Antibody Fv variants against ribosomal protein bS16c

The starting design was an antibody Fv that sat on a strand region and neighbouring helices of the small ribosomal subunit protein bS16c. All structures and binding effects described here came from computation rather than measurement.

Target: MIKLRLKKYGRKGQPCYRIVAMDSRTKRDGRSLEELGFYNPMTDETHLKIKPIITWLKQGAQPSETVTNIFTKAKIFDQL

Starting design: VH: EVQLVQSGAEVKKPGSSVKVSCKASGGGEYVYIISWVRQAPGQGLEWMGGIMIHSGTANYAQKFQGRVTITADESTSTAYMELSSLRSEDTAVYYCARANMLTHSLKIWGQGTLVTVSS VL: NFMLTQPHSVSESPGKTVTISCTRSSGSIRSNGVYWYQQRPGSAPTTVIYRNKRRASGVPDRFSGSIDSSSNSASLTISGLKTEDEADYYCQSYDDSVNAVVFGGGTKLTVL

Predicted starting complex, target first:
Amino acid sequence: MIKLRLKKYGRKGQPCYRIVAMDSRTKRDGRSLEELGFYNPMTDETHLKIKPIITWLKQGAQPSETVTNIFTKAKIFDQL
Amino acid sequence: EVQLVQSGAEVKKPGSSVKVSCKASGGGEYVYIISWVRQAPGQGLEWMGGIMIHSGTANYAQKFQGRVTITADESTSTAYMELSSLRSEDTAVYYCARANMLTHSLKIWGQGTLVTVSS
Amino acid sequence: NFMLTQPHSVSESPGKTVTISCTRSSGSIRSNGVYWYQQRPGSAPTTVIYRNKRRASGVPDRFSGSIDSSSNSASLTISGLKTEDEADYYCQSYDDSVNAVVFGGGTKLTVL
């Protein structure tokens, strides 16, 4: 099962989050299969790679609750 | 890194149409929104509508529904705003701006395009 | 559908403090973030406050933002006023119900 989730990234005190596809059988700190975008709350920046995201979702990837909320706001599910 | 460059000023007659372009550089594979905001002389900012570049999904302010068409060409990262049935009160500076995907804040603005409607 | 109401103009002397209000007509001011833009004559707007209270890069500490649920409003506060602060200021939020950006009517700040 492939999961789409946030992975914390960046320096201490300056958090940045990557949205990644990961195999659910992989360790939590294991390598991601693909980076799908990033979210930086300190600069109010959100970047999403629409084509890979749609592809993973069509293949049955399961977004986490937090990623689901992001994708809902960005109208990602409307494009399935 | 991301810049928005708009097409040049235009002088139009009442009843005609105008089409303004907004080319985004940078951010090529990411999903983003281009919004259109106008400002008549001495007046406030007025949101007209916006488009998600990669999907072509557009939303319009009710005031402009039926007169404005917003389109995009993903291959050139360019958005277009076309306003039809022009009147003298449509004389304004027309801005494009890149909106945050989640918050819809307008952080990056184009230089503006003056459209003058006169007989 | 909601509106954001700002005073048409405010004025104050250099060195003093001014507060520009932005009142939401329906639904909660907390439903979406409030953003503040400064526009000097002849220029495109620039962001000064995002997400209610966060200063944009390069914006002086004397600019601050807040929200007040009891009055259903946001405020931009500028302390230690300088003549260079003379500009138009707009608040902005987003209406999820109609997928629309909402601007306040704008406030002309005069520094006398």

Numbering runs sequentially along each chain, and antibody residues are labelled heavy-chain or light-chain. The first heavy-chain loop lay along target H47 to I50, the second reached target I50 and Q79, and the third spanned target T43 to T46 and the helix carrying I70, K73 and A74. The light chain met target M42 to D44 and K75.

The first design carried heavy-chain M101->V, replacing a methionine that rested on target A74. According to the prediction, it held the target better than the start, and it became the baseline. Valine touched both target T46 and A74, and the backbone of heavy-chain L102 gained a hydrogen bond to target K73. A short, branched side chain probably fitted well between strand and helix.

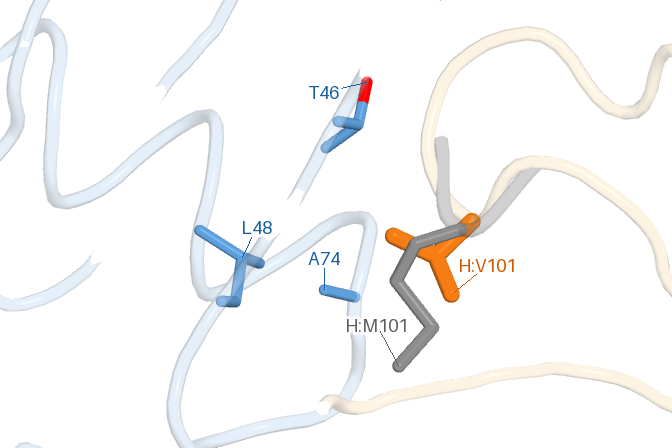
Heavy-chain M101->V beside target T46, L48 and A74, with the old side chain gray, the new one orange and target residues blue. The close-ups each come from a single predicted structure, whose polar contacts are dashed; the text counts only contacts that most of the models share.

Next came heavy-chain S105->T with light-chain R51->I. The serine had hydrogen-bonded to target D44, while the arginine grazed target P41. Judged against the baseline, the pair made about no difference to predicted binding and was not kept. Threonine preserved the hydrogen bond and isoleucine made no lasting contact, so retaining the hydroxyl may have been enough.

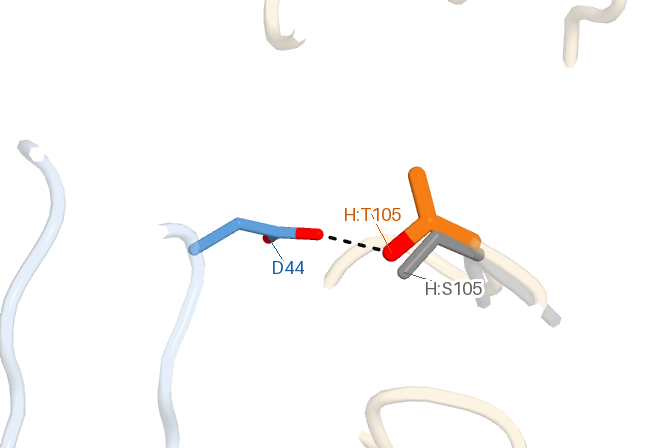
Heavy-chain S105->T beside target D44.

Heavy-chain M52->V and light-chain R54->Y replaced a methionine against target A74 and K75 and an arginine against target M42. This design was predicted to bind more strongly than the baseline and took its place. Valine touched only target K75, and tyrosine stayed on M42. Heavy-chain T57 gained contacts with target K75 and D78, and heavy-chain T103 with target Y39, although the bond to target K73 was lost. The benefit may have been indirect, and neither substitution could be credited alone.

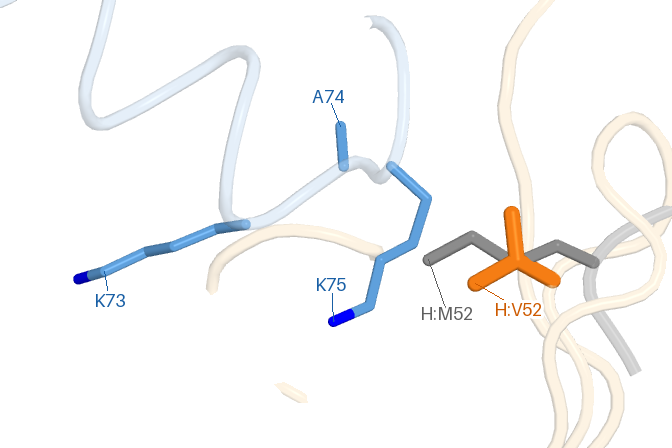
Heavy-chain M52->V beside target K73, A74 and K75.

Heavy-chain V52->F was then paired with light-chain K53->G. The valine had touched target K75, and the lysine had no stable partner. Modelled binding was better than the baseline's, and both substitutions were carried forward. Phenylalanine covered target A74 as well as K75, and heavy-chain V101 regained contact with target T46. Broader nonpolar contact with the helix end was a plausible cause, though the glycine, itself away from the target, may have contributed.

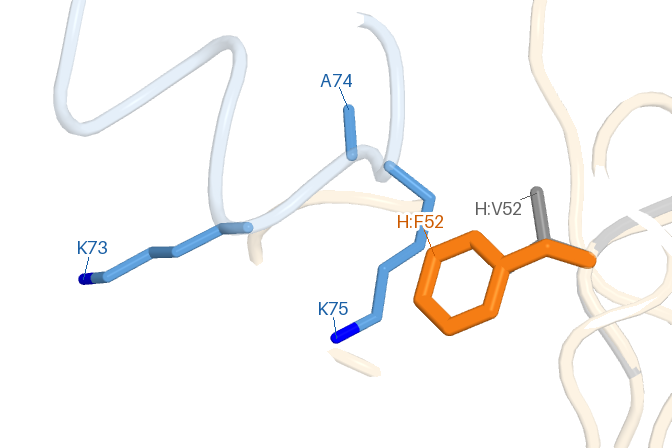
Heavy-chain V52->F beside target K73, A74 and K75.

Heavy-chain N100->Y and light-chain Y50->M changed an asparagine hydrogen-bonded to target D44 and T46 and a tyrosine lying on target T43 and D44. The prediction had this design holding the target less well, and it was dropped. The new tyrosine leaned on target E45 without those bonds, methionine touched only T43, and heavy-chain T103 lost its bond to target D44. The thinner polar network was a likely cause.

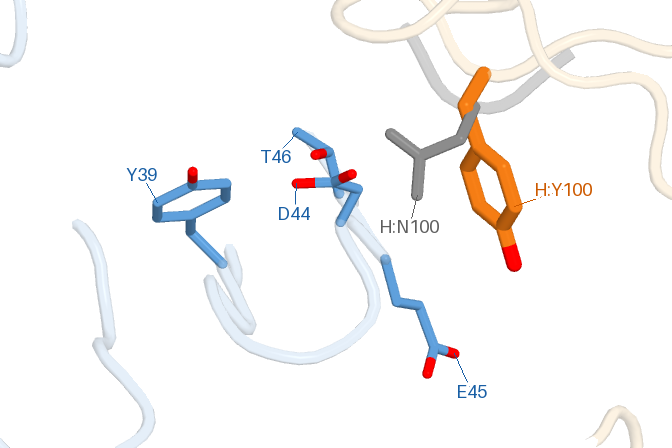
Heavy-chain N100->Y beside target Y39, D44, E45 and T46.

Heavy-chain F52->Y, on its own, added a hydroxyl to the ring covering target A74 and K75. Against the baseline, it brought essentially no change in computed binding, so phenylalanine stayed. Tyrosine kept both contacts and hydrogen-bonded to the backbone of target K73. That bond may only have repaid the cost of taking the hydroxyl out of water.

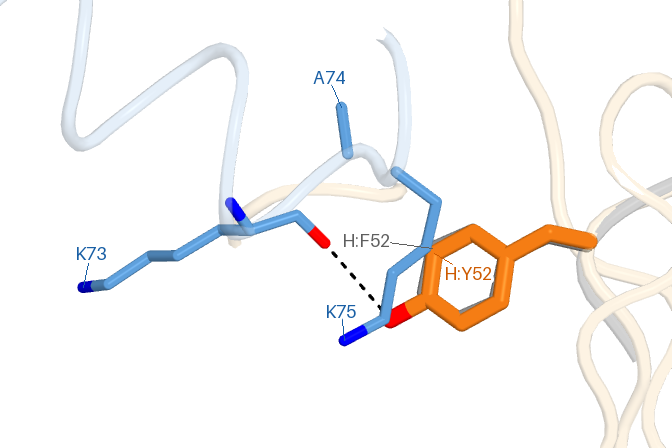
Heavy-chain F52->Y beside target K73, A74 and K75.

Another design combined heavy-chain F52->Y with heavy-chain L102->P. The phenylalanine had covered target A74 and K75, and the leucine T46 and I70. This binder was expected to bind far more weakly than the baseline and was set aside. Tyrosine behaved as before, but proline touched only target K73, and heavy-chain N100 and V101 lost contact with target T46. Since the tyrosine alone was neutral, proline was the probable cause, removing hydrophobic contact and perhaps bending the loop.

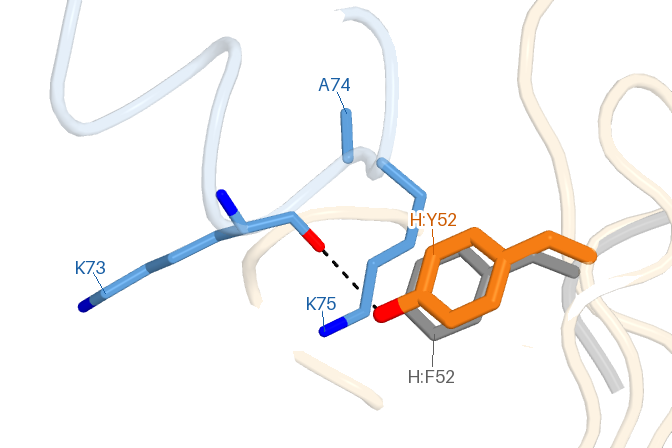
Heavy-chain F52->Y in the paired design, beside target K73, A74 and K75.

Heavy-chain V101->L and K107->R replaced the valine between target T46 and A74 and a lysine bonded to the backbone of target T43. Predicted binding was far worse than that of the baseline, which stood. Leucine additionally reached target L48, and arginine traded the backbone bond for a salt bridge with target E45. The contacts did not explain so large a loss, though leucine may have crowded its site.

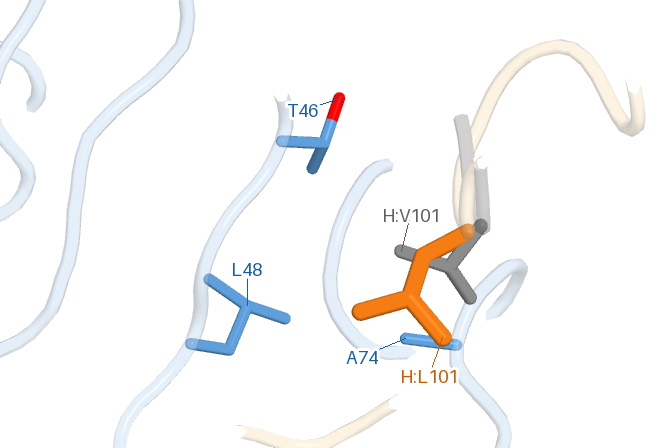
Heavy-chain V101->L beside target T46, L48 and A74.

Heavy-chain S105->Y came with light-chain Y50->K. The serine had bonded to target D44, and the tyrosine had lain against T43 and D44. By the prediction, the pair weakened the hold on the target, and neither was kept. The new tyrosine found no steady partner, lysine only brushed target T43, and heavy-chain N100 lost bonds to target D44 and T46. A salt bridge from light-chain R51 to target D44 apparently could not compensate.

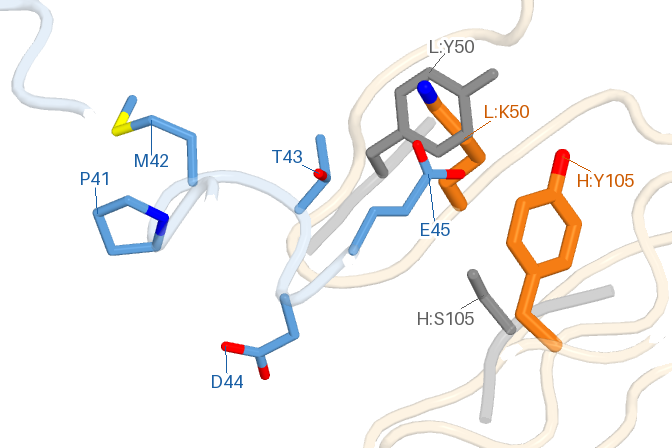
Light-chain Y50->K and heavy-chain S105->Y beside target P41 to E45.

Heavy-chain V101->M and light-chain Y54->R restored two starting residues. The valine had touched target T46 and A74, and the tyrosine P41 and M42. Relative to the baseline, the pair greatly diminished modelled binding and was discarded. Methionine extended to target L48, arginine kept only M42, and heavy-chain N100 and T103 lost contacts with target D44 and Y39, respectively. The longer methionine may have displaced its loop, though its share was not isolated.

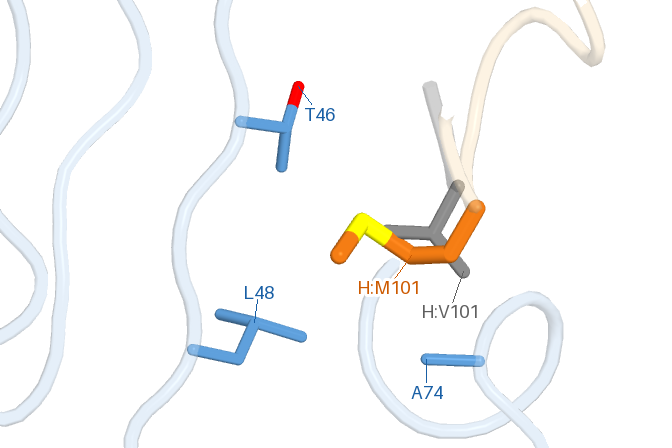
Heavy-chain V101->M beside target T46, L48 and A74.

Heavy-chain L102->R and light-chain Y54->W changed the leucine on target T46 and I70 and the tyrosine on target P41 and M42. This design was computed to bind more weakly, leaving the baseline in place. Arginine left target I70 and formed a salt bridge with D44, while heavy-chain N100 lost its bonds to that aspartate. Tryptophan lay on target M42 and T43. The new charge pair seemed to compete with existing hydrogen bonds.

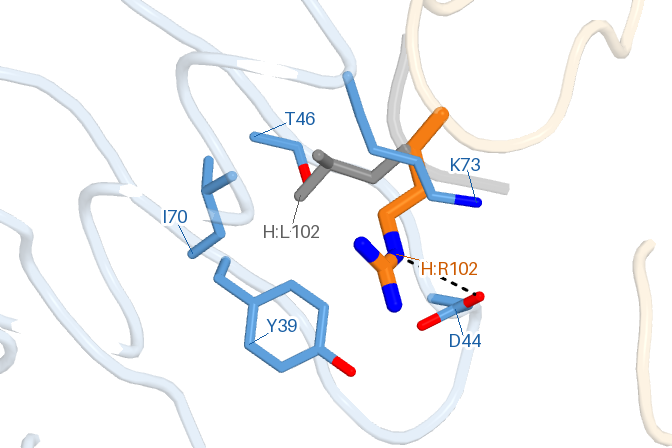
Heavy-chain L102->R beside target Y39, D44, T46, I70 and K73.

Heavy-chain N100->D and light-chain R51->F replaced the asparagine bonded to target D44 and T46 and an arginine skimming target Y39 and P41. Expected binding was worse than the baseline's, and the pair was dropped. Aspartate still bonded to target T46 but put a negative charge beside D44, and phenylalanine made no persistent contact. Charge repulsion and the loss of a hydrogen-bond donor probably contributed.

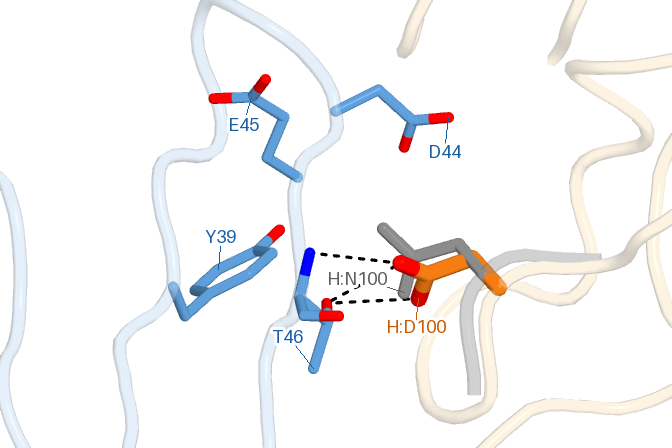
Heavy-chain N100->D beside target Y39, D44, E45 and T46.

Heavy-chain E29->I accompanied heavy-chain V101->Y. The glutamate had shared a backbone hydrogen bond with target I50, and the valine had met T46 and A74. According to the prediction, this design was far worse at holding the target, and it was not retained. Isoleucine kept the backbone bond. Tyrosine additionally reached target L48 and I70, while heavy-chain Y30 and L102 lost those respective contacts, suggesting that the ring pushed its neighbours aside.

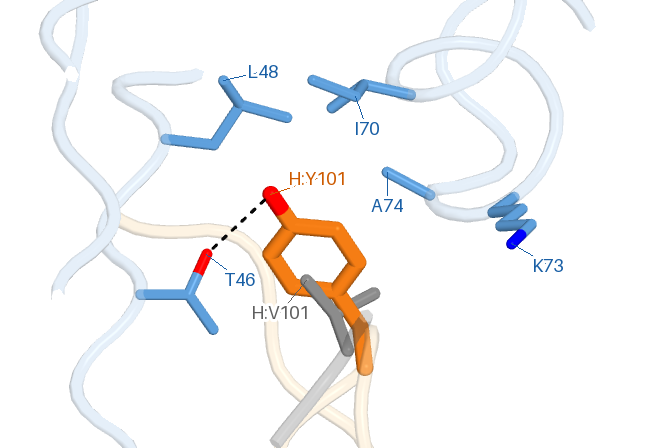
Heavy-chain V101->Y beside target T46, L48, I70, K73 and A74.

Heavy-chain F52->L and V101->L altered two residues on target A74, the first also touching K75 and the second T46. Compared with the baseline, they sharply reduced predicted binding and were left behind. Both leucines kept those contacts, and the second reached target L48, but hydrogen bonds from heavy-chain E29 to target I50 and heavy-chain T57 to target D78 disappeared. Crowding may again have shifted the fit, with the lost ring another possible cost.

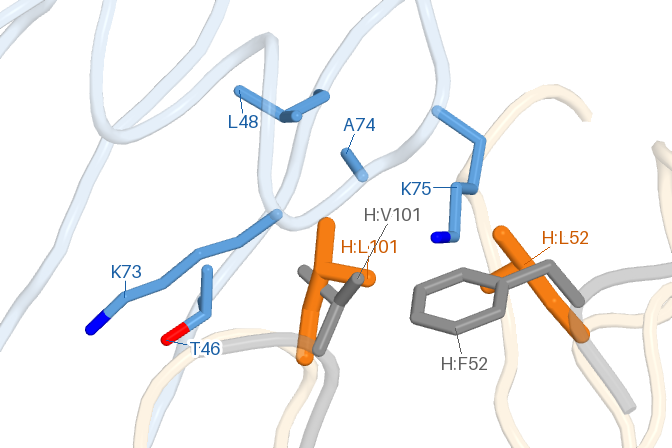
Heavy-chain V101->L and F52->L beside target T46, L48, K73, A74 and K75.

Light-chain Y54->S removed the ring resting on target P41 and M42. Computed binding was about on par with that of the baseline, which was retained. Serine bonded to the backbone of target M42 and light-chain Y35 engaged target D44, while heavy-chain T103 left target Y39. New polar contacts may have balanced the lost packing.

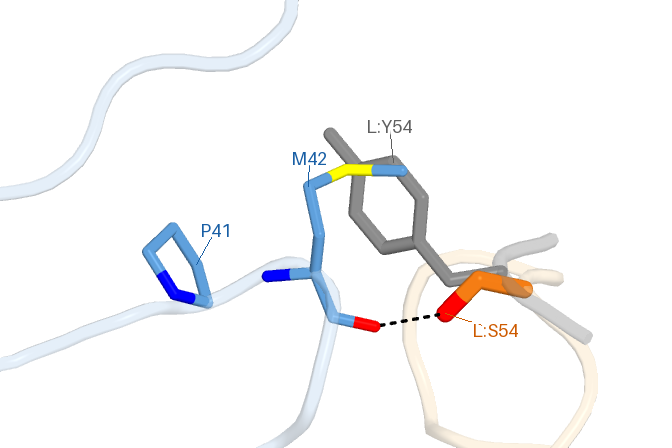
Light-chain Y54->S beside target P41 and M42.

The best design overall carried heavy-chain M52->F and M101->V with light-chain K53->G and R54->Y. It was predicted to bind far better than the start, and its interface was modelled with confidence.

Final design: VH: EVQLVQSGAEVKKPGSSVKVSCKASGGGEYVYIISWVRQAPGQGLEWMGGIFIHSGTANYAQKFQGRVTITADESTSTAYMELSSLRSEDTAVYYCARANVLTHSLKIWGQGTLVTVSS VL: NFMLTQPHSVSESPGKTVTISCTRSSGSIRSNGVYWYQQRPGSAPTTVIYRNGYRASGVPDRFSGSIDSSSNSASLTISGLKTEDEADYYCQSYDDSVNAVVFGGGTKLTVL

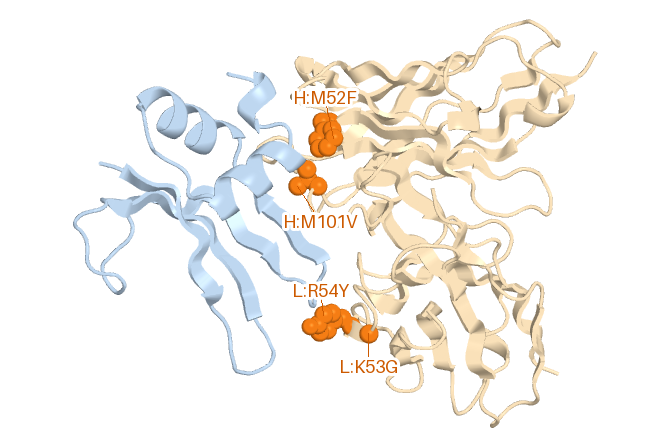
The whole final complex, with the target pale blue, the binder pale orange and side chains that differ from the start as orange spheres.

The predictions favored a compact valine at heavy-chain 101, between target T46 and A74, next to a leucine at heavy-chain 102 reaching target I70. At heavy-chain 52, phenylalanine or tyrosine served about equally over target A74 and K75. Around target D44 they favored neutral hydrogen-bonding groups at heavy-chain N100, T103 and S105, backed by light-chain Y50, while light-chain 54 accepted tyrosine or serine. Backbone bonds from heavy-chain E29 and V31 to target I50 and L48 completed the interface.

Although the evidence came mostly from paired substitutions, the predictions argued against larger residues at heavy-chain 101, proline or arginine at heavy-chain 102, and bulk or negative charge in place of the small polar residues around target D44. They also disfavored methionine or lysine at light-chain 50.